# Minibinder variants against a Sphingobacterium Suppressor of fused-like domain-containing protein

Target sequence: MAFSKPGFLKSPLEHYRDSMESVMGKKSAVFREKSVKKGLPFVYTLVFNQDTSEPLCTFSYGASFAVTPDQKEKVELMLQMDSEDMAWAHVVGYLANQLRGDCPFNPGEIIRFGQKISQESKLNSFVLVTPDLDGLPNPVFDGKKSTGVHIMQLLPIYEEEVLSIARLGLPQFLALIDPHKTNPLRKSF

Starting minibinder: PTAEQKAIARQWLQINLGQIRAAERQLAEAKQSGASREIVAFFENQLLVRGEEKLAIDRYLAAN

A model of the two together, with the target as the first chain:
């Protein structure tokens, strides 16, 4: 019996999960959603740090299977939050599923979710940013380094901060919230 | 593909089928014991992931 499953028998999801778990140095929980868009494959999420003291960290698999004409790169989404509430993990898959092909997942894009993500927080919107996790590789789906797919971070924000971003500009806004960006109870700026 | 690669694929299909049967038993036991929705959803997700893994092997065998 082989010691590990040969790569030629692995699905793209298996290759992605193996790659991400190798980078994170730990195992993930996997969740699945049926596509809301006709003809697109299921959306999955890889959830790290469930039931630990470390911030929940979630990656999507499936956002990259549809793009808008004005989207610069194919992306998979991520979100990091210092919380035990799985709503922070599930929203990643939900947004990937609902918005792929409709929302251009470019840096600076605003997503107005319009409702609480988690009952613990009034955060109800997102801004897309380049991830600041060191050593985070581009997604791998076939056992080789993937080309053209990047990780894009969903950064939860308050609805009123949409105006703050417009007023300050995104770099100054990010500098203000940076020390608290994974805190679900951070103050609004 | 070689005869060795096909034999490896069939071997892993049997492993995967065993994993599916184990996940089915765990899900059935969780439901029968009245486990929480979160525990039931965990095993449902495991079963679905095992099914996806099987499809990858099935596609390989069907193509070769």
């Amino acid at each position: 019996m082989a010691f590990s499953k040969p790569g030629f028998l692995k699905s793209p999801l298996e290759h992605y999960r193996d790659s991400m778990e190798s980078v994170m140095g730990k195992k993930s929980a996997v969740f699945r959603e049926k596509s809301v868009k006709k003809g697109l494959p299921f959306v999955y999420t890889l959830v790290f740090n469930q039931d630990t003291s470390e911030p929940l960290c979630t990656f999507s698999y499936g956002a990259s299977f549809a793009v808008t004409p004005d989207q610069k790169e194919k992306v998979e989404l991520m979100l990091q939050m210092d919380s035990e509430d799985m709503a922070w993990a599930h929203v990643v898959g939900y947004l990937a599923n609902q918005l792929r092909g409709d929302c251009p997942f470019n840096p600076g894009e605003i997503i107005r979710f319009g409702q609480k993500i988690s009952q613990e927080s009034k955060l109800n919107s997102f801004v897309l940013v380049t991830p600041d996790l060191d050593g985070l590789p581009n997604p791998v789906f076939d056992g080789k380094k993937s080309t053209g797919v990047h990780i894009m971070q969903l950064l939860p924000i308050y609805e009123e901060e949409v105006l703050s971003i417009a007023r300050l500009g995104l770099p100054q806004f990010l500098a203000l919230i940076d020390p608290h960006k994974t805190n679900p109870l951070r103050k609004s700026f | 593909p070689t005869a060795e690669q096909k034999a490896i694929a069939r071997q892993w299909l049997q492993i995967n089928l065993g994993q599916i049967r184990a996940a089915e038993r765990q899900l059935a036991e969780a439901k029968q014991s009245g486990a929480s929705r979160e525990i039931v959803a965990f095993f449902e997700n495991q079963l679905l992931v095992r099914g996806e893994e099987k499809l990858a092997i099935d596609r390989y065998l069907a193509a070769n």

No binding measurements entered this work; every structure and every effect was predicted.

## Helix 1, and position 53 of helix 2

The first variant carried I20M, in helix 1 of the binder, where I20 had no lasting contact with the target. Predicted target engagement was comparable to that of the starting design, which remained the parent, the design on which the next swap was made. M20 made no lasting contact either, so exchanging these hydrophobic side chains probably mattered little to the interface.

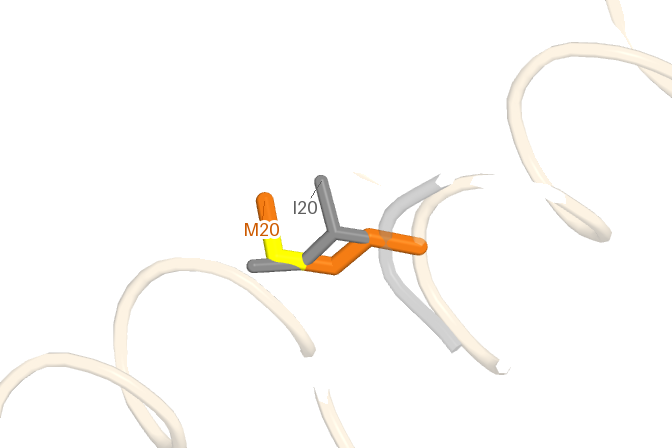
Binder swap I20M, with the old side chain in gray and the new one in orange; target residues, blue in close-ups, were too distant to be drawn here. Each close-up shows one of several predicted models, with close polar atoms joined by dashes; only those that persist from model to model count as bonds in the text.

A9T changed a helix 1 alanine that rested against target L9. The A9T form was predicted to grip the target far less tightly than the parent and was dropped. It could not be placed on the target with confidence, leaving its contacts unknown. Threonine is larger, more polar and less suited to a helix than alanine, and any of these may have disturbed a close fit against the leucine.

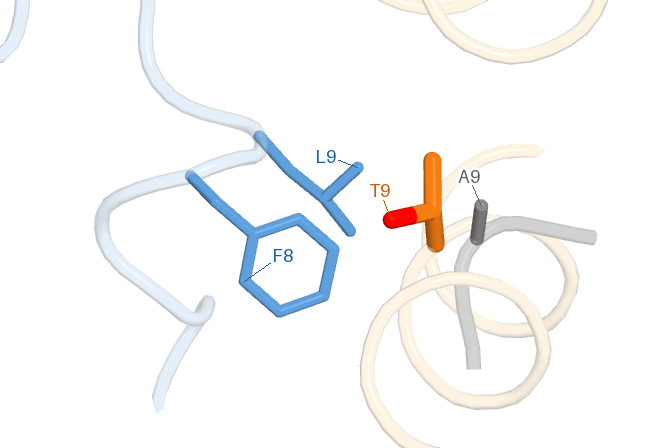
A9T laid onto the parent's pose, with target F8 and L9.

Q11L replaced a helix 1 glutamine that had no steady partner on the target. Once it was introduced, the design became a weaker binder in the prediction, and Q11 was kept. No reliable arrangement of the complex emerged. With no contact to lose at this position, the contacts did not explain the result.

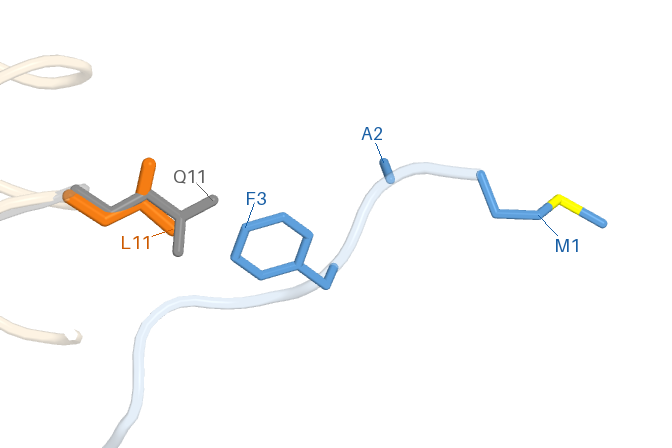
Binder swap Q11L, with target M1, A2 and F3.

In helix 2, E53Y replaced a glutamate that lay against target E14, two negative charges close together. Binding was computed for the swap, which hurt it badly, and the parent stood. The variant had no dependable binding pose. Removing a like charge might have seemed useful, but perhaps the aromatic ring fitted poorly, or the glutamate benefited from positive target residues nearby.

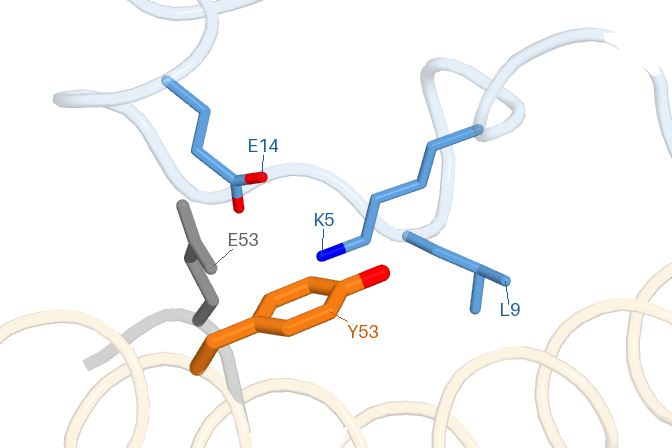
E53Y overlaid on the parent's pose, with target K5, L9 and E14.

Q5S shortened a side chain near the start of helix 1 that leaned on target F8. With this swap made, predicted binding went down sharply, so Q5 stayed. The binder's placement became uncertain. Glutamine can lay its methylene groups against an aromatic ring, and serine was probably too short to cover F8 in that way.

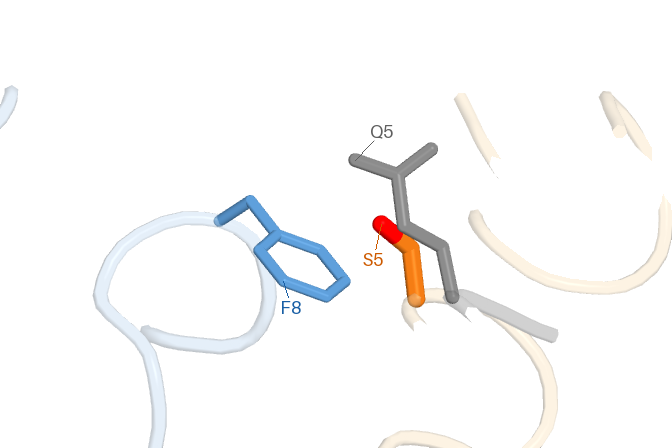
Q5S laid onto the parent's pose, with target F8.

W12S exchanged the helix 1 tryptophan that spread across target S4, K5, P6 and L9. Bearing this swap, the binder was expected to bind far less strongly, and the variant was set aside. It gave no trustworthy pose. The broad indole ring likely served as a platform for the target's N-terminal loop, a surface that a small polar side chain could not supply.

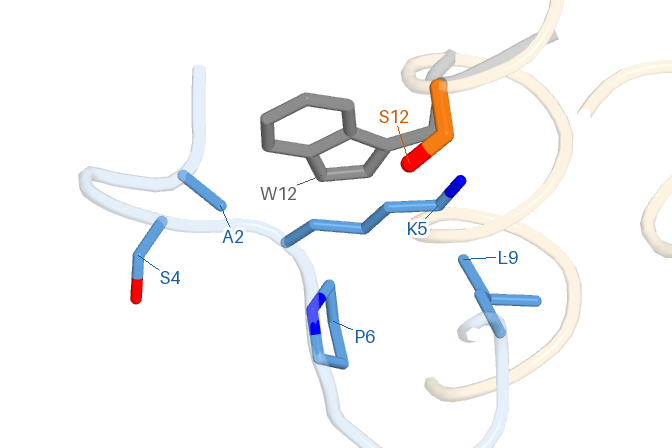
W12S overlaid on the parent's pose, with target A2, S4, K5, P6 and L9.

## Helix 2 along the target's loop and strands

A56P put proline late in helix 2, where the alanine had touched target S11. Predicted target engagement was greatly improved, and this variant became the parent. P56 nestled against target L9, K10 and S11. Elsewhere, binder E52 gained packing against target R32 and Y44, and binder E53 gained a backbone hydrogen bond with target K5. Proline usually strains a helix, but here its ring appeared to suit the loop, and it may also have adjusted how the helix lay on the target.

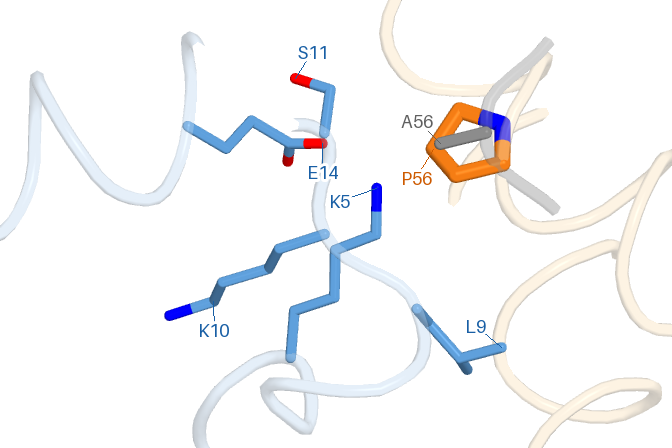
Binder swap A56P, with target K5, L9, K10, S11 and E14.

I39K+E52D combined two helix 2 swaps. I39 had no persistent target contact, while E52 lay against target R32 and Y44, forming a salt bridge with the arginine and a hydrogen bond with the tyrosine. This form was predicted to grip the target more tightly, and both swaps were carried forward. K39 found no steady partner, and D52 kept both polar interactions without the packing. The shorter aspartate may have held them with less loss of flexibility, or lysine may have suited an exposed site better than isoleucine. Neither swap was tested alone, so neither could take the credit.

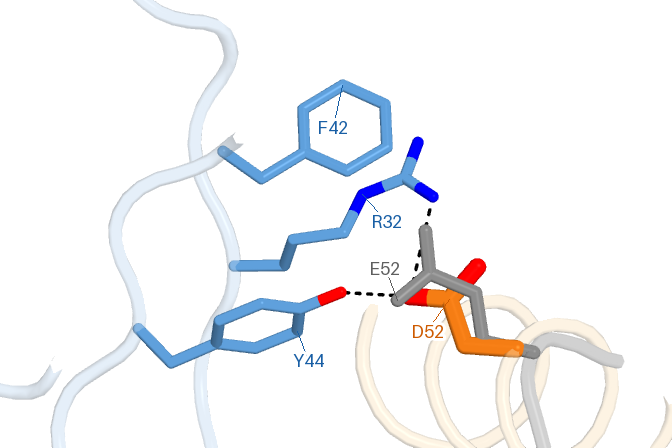
Binder swap E52D, with the target's R32, F42 and Y44.

L48P+P56A moved the proline within helix 2. In the parent, L48 touched target R32, and P56 touched target L9, K10 and S11. Once the pair was introduced, the design became a much weaker predicted binder and was not kept. P48 still met R32, but A56 reached only S11. Binder E53 lost its backbone hydrogen bond with target K5 and a salt bridge with target R17, although binder I15 picked up target M1. Undoing A56P probably contributed, and a mid-helix proline may have added strain.

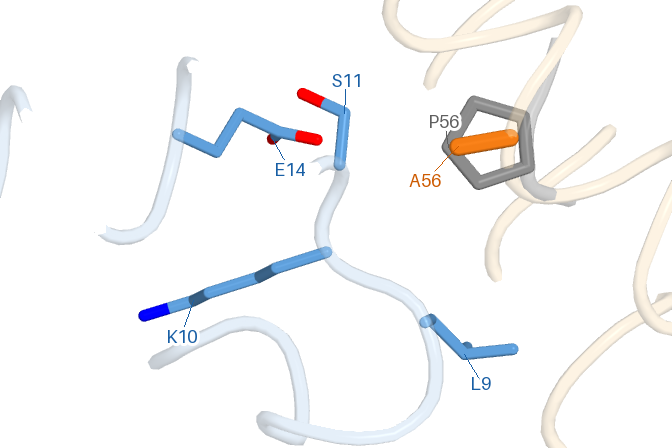
Binder swap P56A, with target L9, K10, S11 and E14.

V49M+P56K changed the helix 2 valine that sat on target V30, along with the proline beside target L9, K10 and S11. Binding was modelled for the pair, which hurt it severely, leaving the parent in place. The complex was too uncertain for new contacts to be read. Both swaps put long, flexible side chains where compact ones had fitted, and either or both could have been responsible.

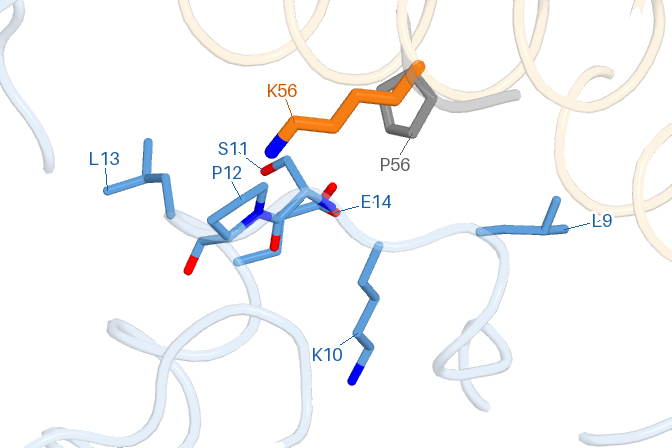
P56K laid onto the parent's pose, with target L9, K10, S11, P12, L13 and E14.

Y60V altered the end of helix 2, where the tyrosine contacted target F8 and L9. When this swap was made, predicted binding went up, and V60 joined K39, D52 and P56 in the parent. Valine kept both contacts, while binder I8 gained packing on target F8 and binder I57 on target L9. Binder E53 lost its backbone hydrogen bond with target K5 and its salt bridge with target R17. The smaller side chain may have let the hydrophobic residues close around F8 and L9, outweighing those polar losses.

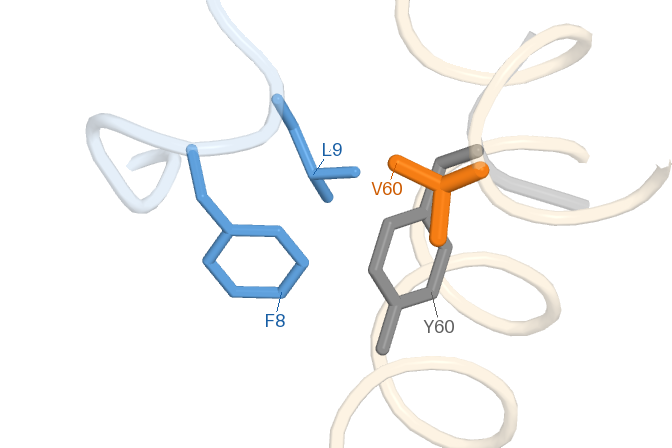
Binder swap Y60V, with target F8 and L9.

## The contacts around target F8 and L9, and the interface edges

A9S returned to the helix 1 alanine that faced target L9. Bearing serine there, the binder was predicted to bind much less strongly, and A9 was retained. S9 only grazed target F8 and L9, and the binder shifted on the target. Serine is barely larger than alanine, so bulk alone seemed an unlikely cause. Together with A9T, this suggested that a hydroxyl was unwelcome in this nonpolar spot, or that the helix depended on alanine.

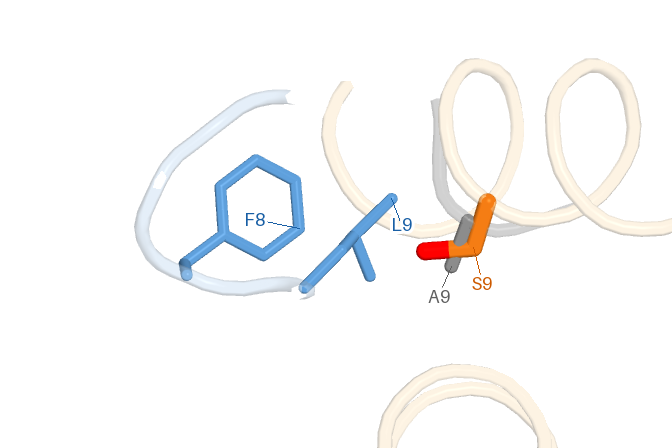
Binder swap A9S, with target F8 and L9.

F42M replaced a phenylalanine early in the binder's helix 2 that rested on target A29. Computed target engagement was comparable to the parent's, and the swap was not adopted. M42 merely brushed target A29, F31 and Q50. Since this contact loosened at no clear cost, the aromatic ring probably contributed little.

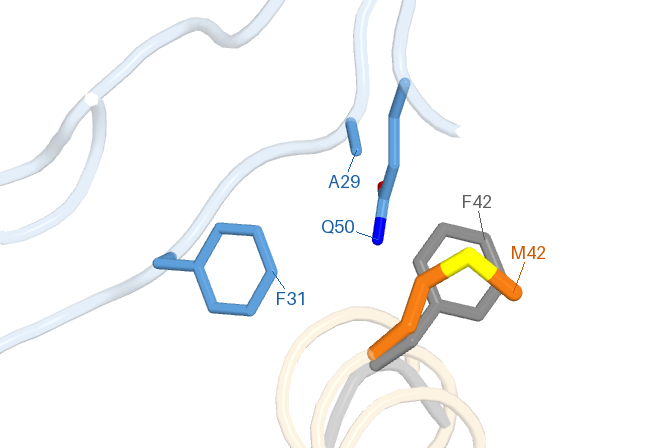
Binder swap F42M, with target A29, F31 and Q50.

A turn earlier in helix 2, E38L changed a glutamate that touched target M86. The E38L form was predicted to hold the target less tightly and was discarded. L38 had no stable target contact, although binder E53 regained its backbone hydrogen bond with target K5. The lost M86 contact may explain the decline, and glutamate may also have steadied the start of the helix, where negative charge is generally favorable.

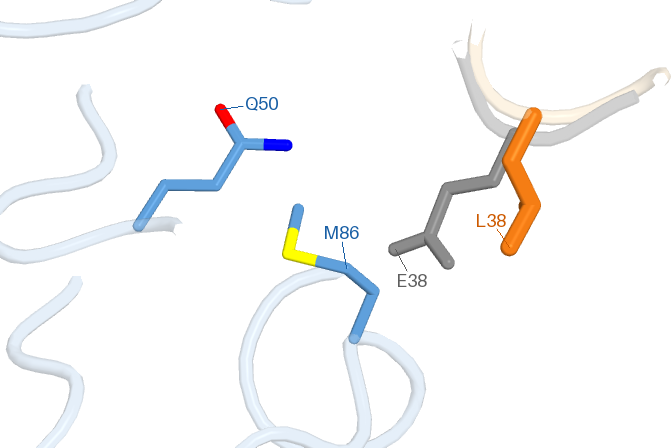
Binder swap E38L, with target Q50 and M86.

F42L revisited the binder phenylalanine beside target A29. Once leucine was introduced, the design was predicted to be neither a tighter nor a weaker binder, and the parent kept F42. Like methionine, L42 made only glancing contact with target A29, F31 and Q50. The position appeared to be a tolerant edge, at least for sizeable hydrophobic residues.

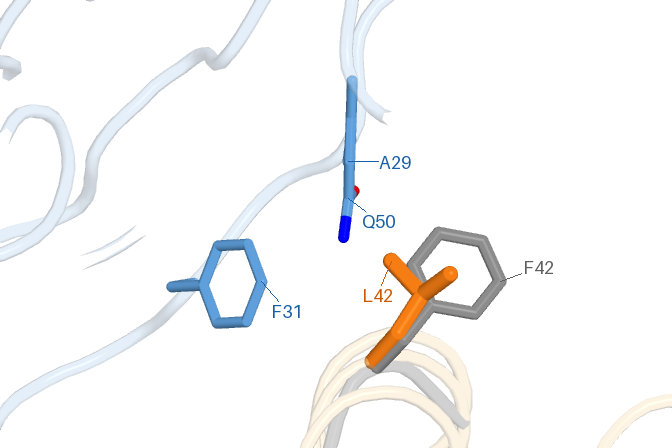
Binder swap F42L, with target A29, F31 and Q50.

Q11W+E53Y placed an aromatic residue in each helix. Q11 had no regular target contact, and E53 lay against the like-charged target E14. Binding was computed for the combination, which hurt it greatly, so neither swap was kept. W11 reached target M1. Y53 lay against target L13 and E14, with a hydrogen bond to target R17 and a backbone hydrogen bond with target K5. Binder F42 moved from target A29 to F31. These added contacts did not explain the loss. E53Y alone had fared very poorly in the starting design, but Q11L had also done harm, so both positions remained suspect.

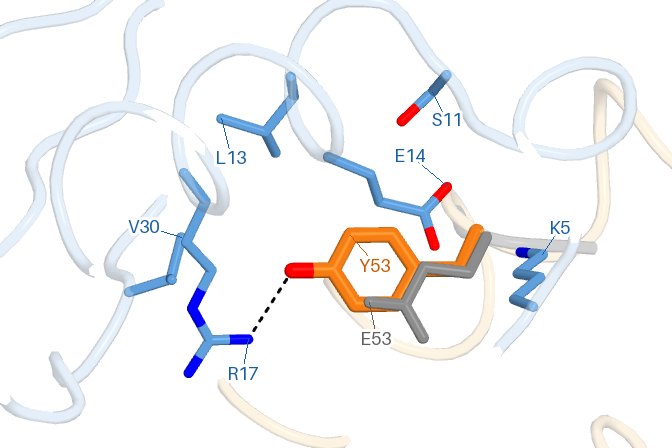
Binder swap E53Y, with target K5, S11, L13, E14, R17 and V30.

Q5L changed the helix 1 glutamine that lay against target F8. With leucine there, predicted binding stayed about level, and the parent was unchanged. L5 still covered F8, though binder A9 lost its contact with target L9. Read alongside Q5S, this suggested that the position needed enough length to reach the ring more than it needed an amide.

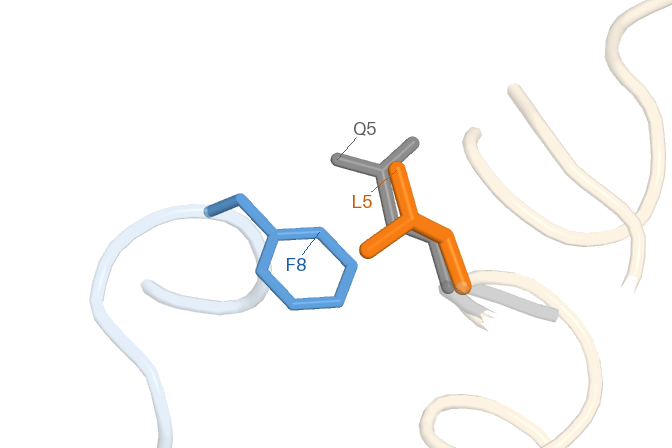
Binder swap Q5L, with target F8.

## The whole interface

The best design overall carried I39K+E52D+A56P+Y60V. It ranked far above the start in predicted binding, and its interface was modelled with confidence.

Final sequence: PTAEQKAIARQWLQINLGQIRAAERQLAEAKQSGASREKVAFFENQLLVRGDEKLPIDRVLAAN

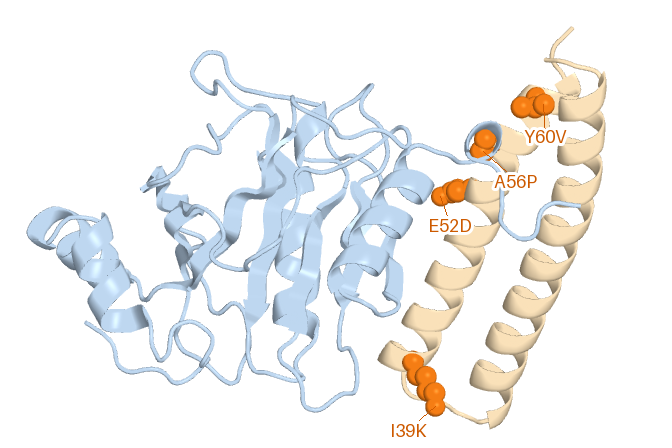
The final complex, with the target in pale blue, the binder in pale orange and the side chains that differ from the start as orange spheres.

The predictions favored a binder that enclosed the target's N-terminal loop, especially F8 and L9, in a close-fitting, largely nonpolar surface. On helix 1, that meant a broad aromatic residue at 12, alanine at 9, and a side chain at 5 long enough to reach target F8, either glutamine or leucine. On helix 2, it meant compact residues: proline at 56, which gave the largest gain, and valine in preference to tyrosine at 60. Binder I8 and I57 completed this surface but were never varied.

Along the target's strands, the favored design offered a carboxylate at 52 to target R32 and Y44, with binder N45, L48 and V49 lying against target F31, R32 and V30, respectively. Aspartate at 52 was tested only together with lysine at 39. Binder positions 20 and 42 accepted the hydrophobic alternatives tried, without benefit.

The predictions argued against serine or threonine at binder position 9, serine at 5 or 12, leucine at 11 or 38, and tyrosine at 53, even though E53 sat beside a like charge. Both paired variants that removed P56 also fell far behind. Overall, they favored a snug fit around the target's loop over larger side chains that simply added contacts.